Mutating a minibinder against a DUF91 domain-containing protein

The target was a DUF91 domain-containing protein from Archaea.

Target sequence: MIKAKLIKHDRYVKELVSLIRPNYDSISTHIFLSNNKRVIGEIDIVAEKNGKIDVFEVKCSYRIYKARQQLRKIKKYLDKPINNFFFYCGSANLLHLINI

Starting binder sequence: MRRVRLTKRELVQFMFFLRRKGVTDVIFYLRDAERYVDTEDLSDEEFRRLLREFKEELRRRRRR

The predicted pose of the binder on its target:
Amino acid sequence: MIKAKLIKHDRYVKELVSLIRPNYDSISTHIFLSNNKRVIGEIDIVAEKNGKIDVFEVKCSYRIYKARQQLRKIKKYLDKPINNFFFYCGSANLLHLINI
Amino acid sequence: MRRVRLTKRELVQFMFFLRRKGVTDVIFYLRDAERYVDTEDLSDEEFRRLLREFKEELRRRRRR
Repeated sequence: MIKAKLIKHDRYVKELVSLIRPNYDSISTHIFLSNNKRVIGEIDIVAEKNGKIDVFEVKCSYRIYKARQQLRKIKKYLDKPINNFFFYCGSANLLHLINI
Repeated sequence: MRRVRLTKRELVQFMFFLRRKGVTDVIFYLRDAERYVDTEDLSDEEFRRLLREFKEELRRRRRR
């Protein structure tokens, strides 16, 4: 159960990366978010174009409020400015450009 | 909810185009058979205009 959900989540991450890759100079996945040298979370996808970064939160289901919460946390604690915030719902094949 | 005749890759490009035009809080449905864009910030007329402008931009890039 938990293992299958993690596999599905990682599959959705890979699918999204393949789709967005032509638009970016570099893409990193599973990047740790830290606060005072303590890991407080993980960023599913960080993508960079021309020195600007975009962040993508991936969920298997449409849990938009939890996705917004995670993206606000990333905005608050990542020490780099973020250009765009996205939520991807893999089961719905839905990509949401979110105003954070 | 507005149906668009764009490939998944083109729809992702349209998403960035809309962001450059200042449109935010937009949902893009990337299903294999049908693709949709949903936003409350654009009238149907404005959406059609922006989509037309985007398609013209795509055509210019492809002719090279």

Every structure and every effect on binding described here came from computational prediction, not from a laboratory measurement.

Round 1. The binder mutation Asp25→Glu seemed to leave predicted affinity higher. In this loop, aspartate had formed a salt bridge with target Arg68 and a backbone hydrogen bond with target Leu97. Glutamate gave up that bond but kept the bridge, and its extra methylene apparently let it reach target Ile98 and Asn99, hydrogen bonding to the latter's backbone. This design became the current lead.

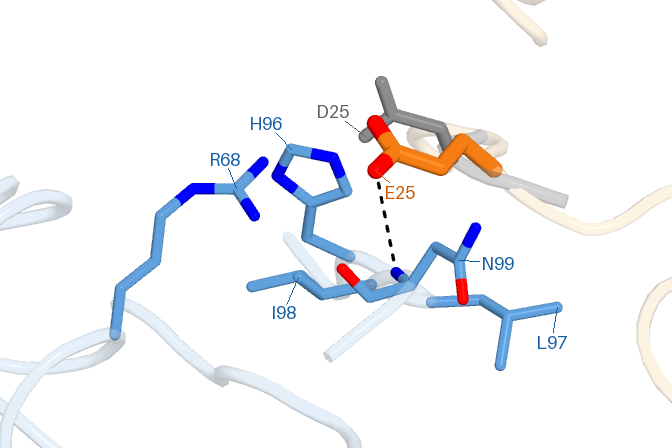
Asp25→Glu, with the old side chain in gray, the new one in orange, and target residues including Arg68, Ile98 and Asn99 in blue. Each close-up shows one of several predicted models, with close polar atoms joined by dashes; the text goes by what most predictions agree on, which may be fewer bonds.

Round 2. Once Glu25→Gln was introduced, the predicted interaction weakened sharply. The binder could no longer be placed reliably on the target. Glutamine has glutamate's length without its charge, which suggested that the salt bridge to target Arg68 mattered.

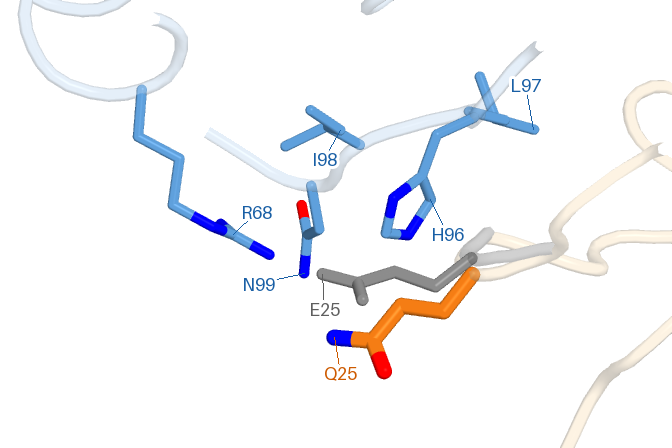
Glu25→Gln, with target Arg68, Ile98 and Asn99.

Round 3. The Arg19→Tyr variant showed far poorer predicted binding. From the binder's first helix, arginine had hydrogen bonded to target Asn84 and rested against target Leu97. Tyrosine yielded no trustworthy complex, perhaps because a rigid ring could not follow the same path.

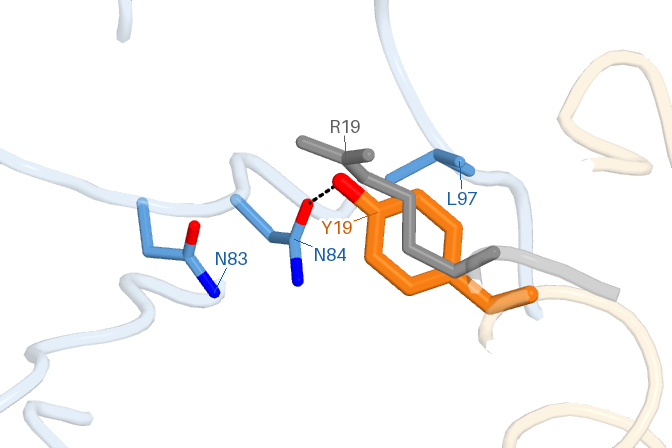
Arg19→Tyr, with target Asn83, Asn84 and Leu97.

Round 4. For Phe28→Ile, the affinity prediction was a large improvement over the current lead. This strand residue shared a backbone hydrogen bond with target Leu95, but had stopped packing against it in the first round. Isoleucine kept the bond and restored the packing, plausibly helped by its compact, strand-favoring shape. Binder Arg9, Met15 and Leu30 also gained contacts with target Ser18, His96 and Leu19, respectively. The mutation was carried forward.

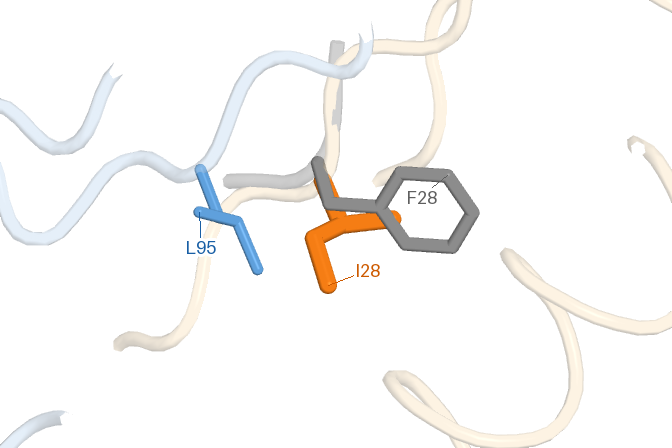
Phe28→Ile, with target Leu95.

Round 5. Phe16→Trp appeared to leave computed affinity much lower. Phenylalanine, on the first helix, had nestled against target Asn23, Tyr24 and Phe86. Tryptophan traded Asn23 for target Asp54, and binder Arg9 lost its hydrogen bond to the target. The larger ring probably fitted this site poorly.

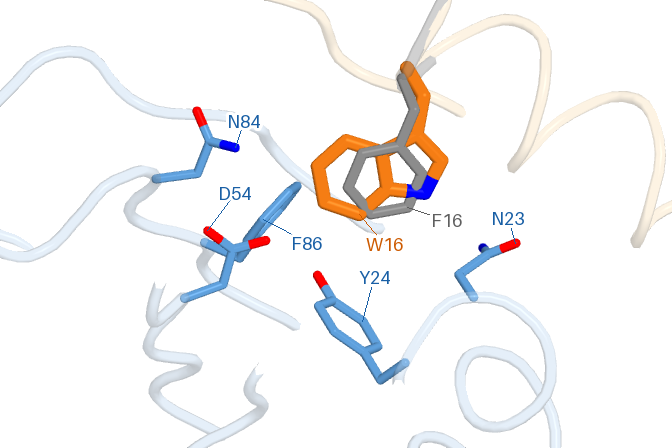
Phe16→Trp, with target Asn23, Tyr24, Asp54 and Phe86.

Round 6. With Phe16→Tyr in place, the modelled interaction weakened. Tyrosine kept phenylalanine's packing partners and even added a hydrogen bond to target Tyr24, so the contacts did not explain the decline. Burying a polar hydroxyl may have cost more than the bond repaid.

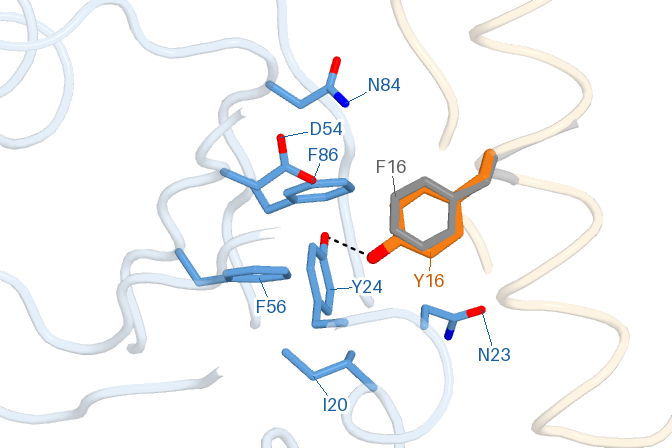
Phe16→Tyr, with target residues including Asn23, Tyr24 and Phe86.

Round 7. The variant carrying Ile27→Met and Tyr29→Lys showed much poorer predicted binding. Both strand positions still touched target Leu94, and position 27 still met target His96. Next door, however, binder Leu30 lost its packing and a hydrogen bond with target Asn93. The more flexible side chains may have supported the strand less well, although neither could be blamed individually.

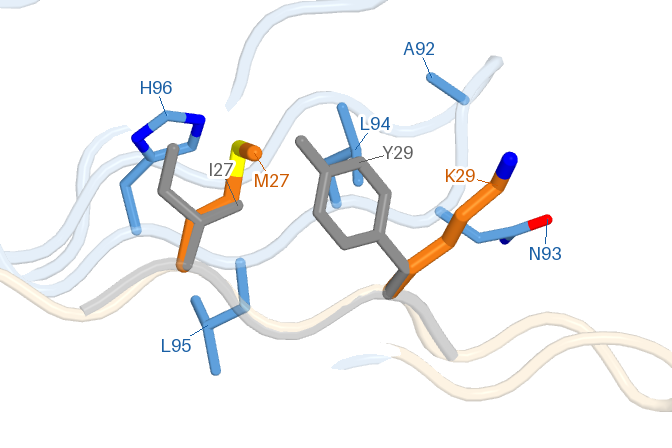
Ile27→Met and Tyr29→Lys, with target Ala92 through His96.

Round 8. For Tyr29→Met, the affinity prediction was a decline from the current lead. Methionine still lay against target Leu94, but binder Leu30 lost the same contacts with target Asn93 as in the previous round. Both rounds had removed the tyrosine, hinting that its ring helped position the adjoining loop.

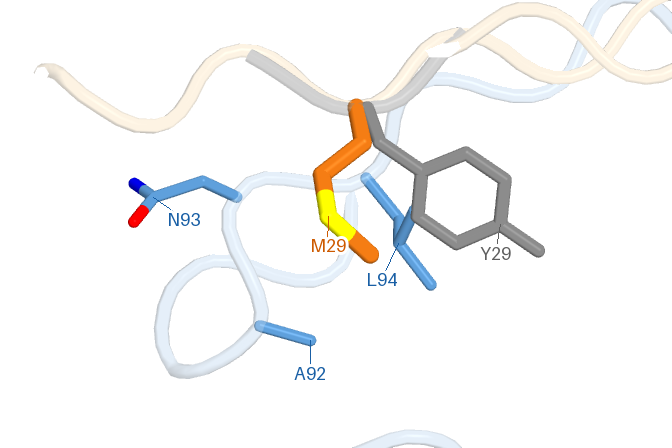
Tyr29→Met, with target Ala92, Asn93 and Leu94.

Round 9. The Leu30→Lys variant was predicted to bind far less tightly than the current lead. In the loop after the strand, leucine had leaned on target Leu19 and Asn93. Lysine retained only the backbone pairing with Asn93, and binder Arg9 lost its bond to target Ser18. A charged side chain was probably a poor neighbor for the target's leucine.

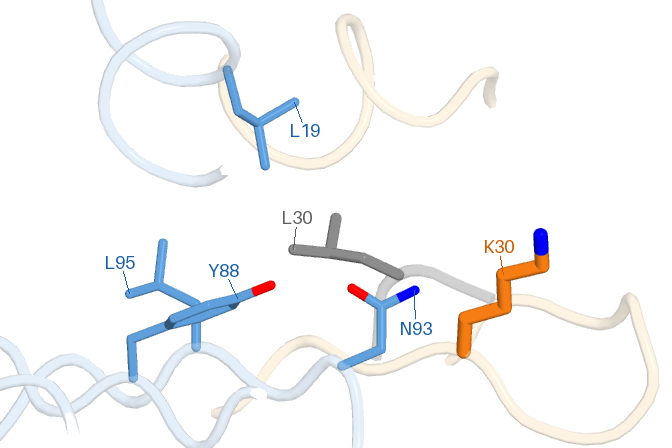
Leu30→Lys, with target Leu19, Tyr88, Asn93 and Leu95.

Round 10. Together, Glu25→Asn and Ile28→Asn seemed to leave predicted affinity far lower. They removed both the charge facing target Arg68 and the nonpolar side chain against target Leu95, and no dependable binding arrangement emerged. Either loss, or both, could have been responsible.

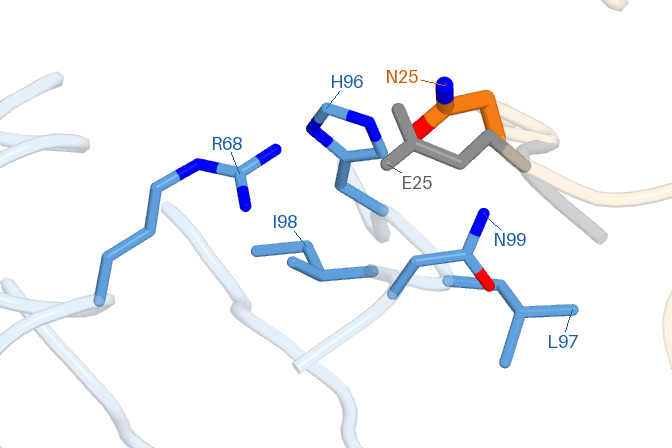
Glu25→Asn, with target Arg68 and His96 through Asn99.

Round 11. Once Leu30→Gln was introduced, the computed interaction weakened greatly. Like lysine, glutamine kept only the backbone pairing with target Asn93, and a new contact between binder Lys8 and target Leu19 evidently did not compensate. Because glutamine is neutral, the shared problem looked like lost hydrophobic packing more than added charge.

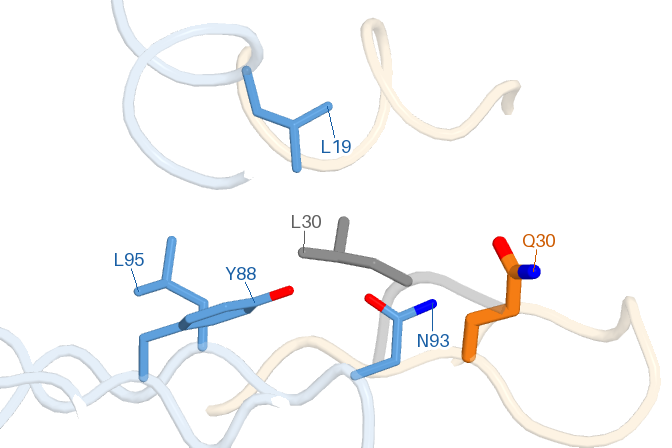
Leu30→Gln, with target Leu19, Tyr88, Asn93 and Leu95.

Round 12. The Val26→Gly variant showed poorer modelled binding. Glycine preserved the strand's backbone hydrogen bond with target Leu97 but had no side chain to set against it. Binder Met15 and Leu30 also lost contacts, so the added flexibility may have loosened the interface more widely.

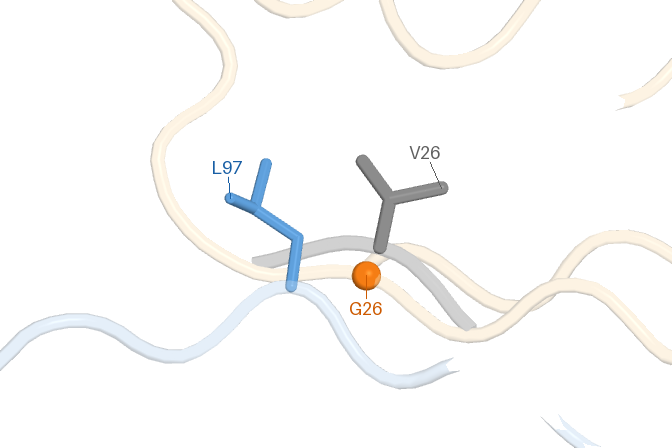
Val26→Gly, with target Leu97.

Round 13. For Glu25→Arg, predicted affinity fell below that of the current lead. The salt bridge to target Arg68 and the contacts with target Ile98 and Asn99 disappeared, leaving the new arginine just grazing target His96 and Leu97. Reversing the charge cost less than glutamine had, so the loss of glutamate's interactions seemed a better explanation than repulsion alone.

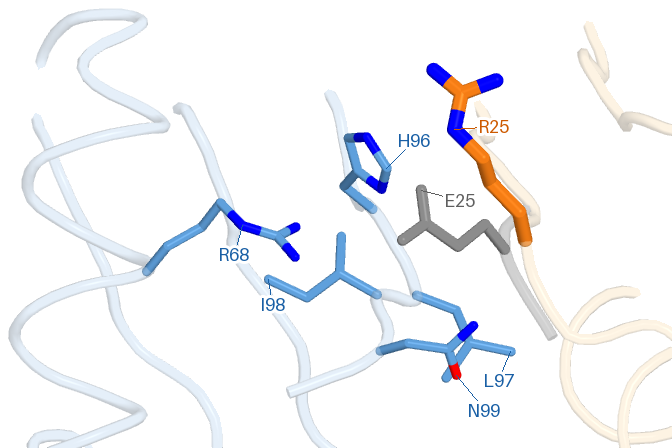
Glu25→Arg, with target Arg68 and His96 through Asn99.

Round 14. The variant with Arg9→Pro and Thr24→Lys was predicted to bind more tightly than the current lead. In the first helix, proline gave up arginine's contacts with target Ser18 and Pro22 and only brushed target Leu19. In the loop, the longer lysine settled against target Asn99, which threonine had hardly reached, and binder Glu25 gained a hydrogen bond to target His96. The loop contacts offered a possible explanation, but neither mutation was tried alone. Both were carried forward.

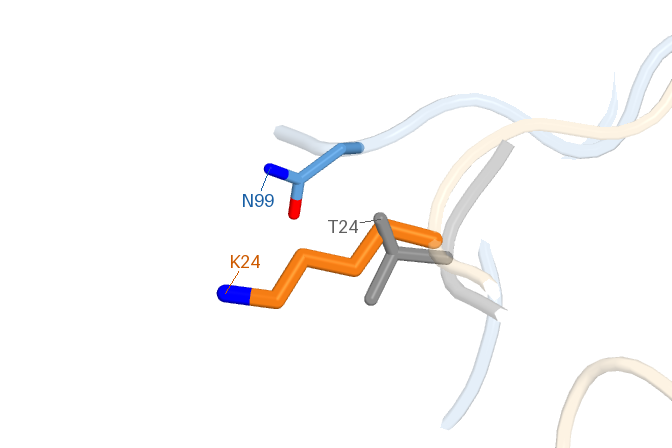
Thr24→Lys, with target Asn99.

Round 15. Val12→Ile appeared to leave predicted affinity about where it was. Either side chain reached from the first helix to target Leu19. Binder Met15 lost target His96, while binder Leu30 lost target Leu19 and a hydrogen bond to target Asn93, so those contacts were perhaps dispensable here or offset by the larger side chain. The current lead kept valine.

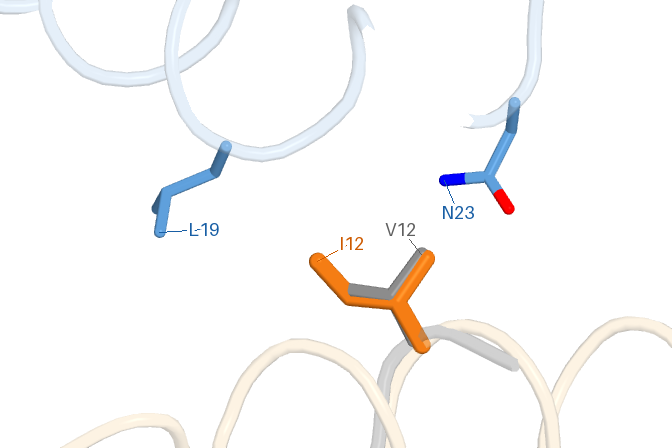
Val12→Ile, with target Leu19 and Asn23.

Round 16. When Val12→Ile and Gln13→Arg were introduced together, the modelled interaction persisted essentially unaltered. The contacts shifted as they had with isoleucine alone, and helix position 13 merely skimmed target Asn23 with either side chain, suggesting a peripheral role. Neither mutation was kept.

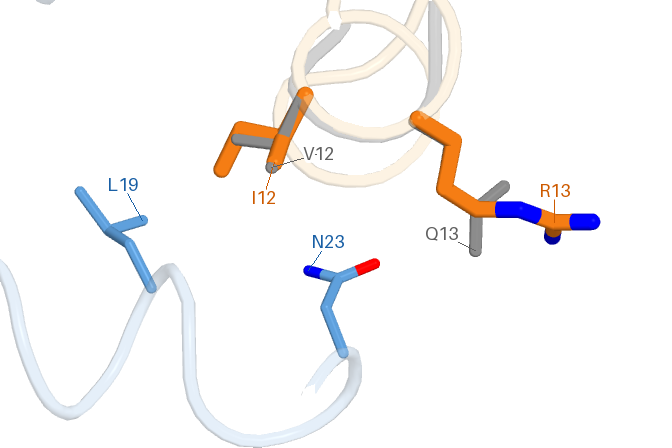
Val12→Ile and Gln13→Arg, with target Leu19 and Asn23.

Round 17. The variant combining Phe16→Leu and Glu25→Ser showed poorer predicted binding. Leucine still reached target Asn23 but lost the target's aromatic Tyr24 and Phe86. The short, neutral serine could not form the salt bridge to target Arg68, and binder Lys24 came away from target Asn99. Both sites lost contacts, and their shares of the decline could not be separated.

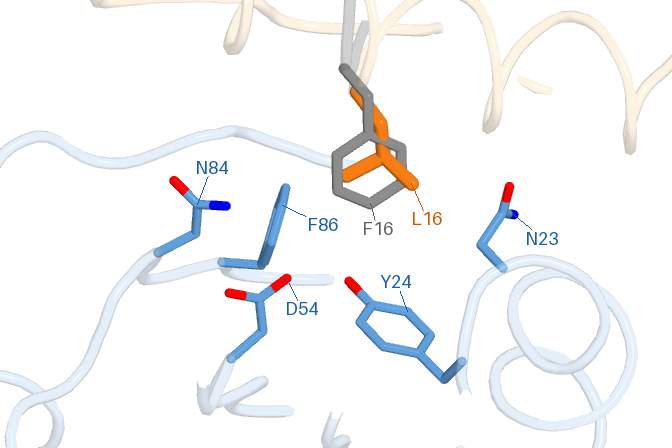
Phe16→Leu, with target Asn23, Tyr24 and Phe86.

Round 18. For Glu25→Val, the affinity prediction was a steep decline from the current lead. Valine offered no charge for target Arg68 and no side-chain hydrogen bonds for target His96 or Asn99, and it made only glancing contact. Binder Lys24 also lost target Asn99, while binder Val12 and Leu30 slipped off target Leu19. Glutamate again seemed to have been anchoring this loop.

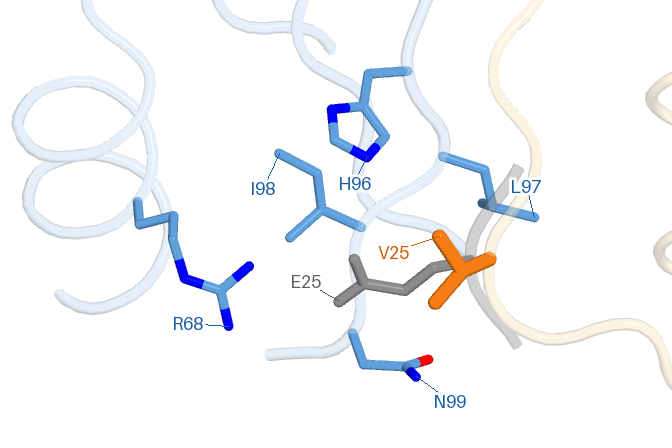
Glu25→Val, with target Arg68 and His96 through Asn99.

The best design overall came from round 14 and carried Arg9→Pro, Thr24→Lys, Asp25→Glu and Phe28→Ile. Its interface was modelled with confidence, and it was predicted to bind far better than the starting design.

Final binder sequence: MRRVRLTKPELVQFMFFLRRKGVKEVIIYLRDAERYVDTEDLSDEEFRRLLREFKEELRRRRRR

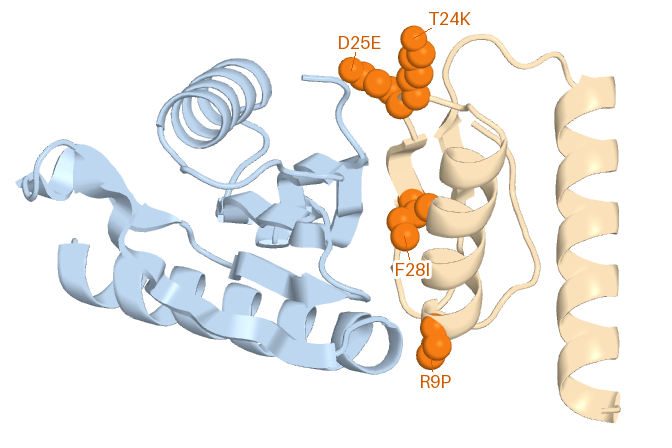
The final complex, with the target in pale blue, the binder in pale orange, and the side chains that differ from the start as orange spheres.

Taken together, the predictions favored a binder whose residues 26 to 30 paired, backbone to backbone, with the target strand from Asn93 to Leu97. That pairing did best with nonpolar or aromatic packing alongside it: binder Val26 against target Leu97, Ile28 against target Leu95, Ile27 and Tyr29 against target Leu94, and Leu30 against target Leu19. In the preceding loop they favored binder Glu25, with the charge for target Arg68 and the reach for target Asn99. Binder Lys24 and Pro9 were supported only as a pair.

On the binder's helix, the predictions favored Phe16 against target Tyr24 and Phe86, and Arg19 bonded to target Asn84. Binder Met15 added nonpolar packing but was never varied, while position 12 tolerated isoleucine, with or without arginine at 13. The changes they advised against were removing the acid at 25, enlarging the ring at 16, placing tyrosine at 19 or glycine at 26, trading the ring at 29 for a flexible chain, and making position 30 polar.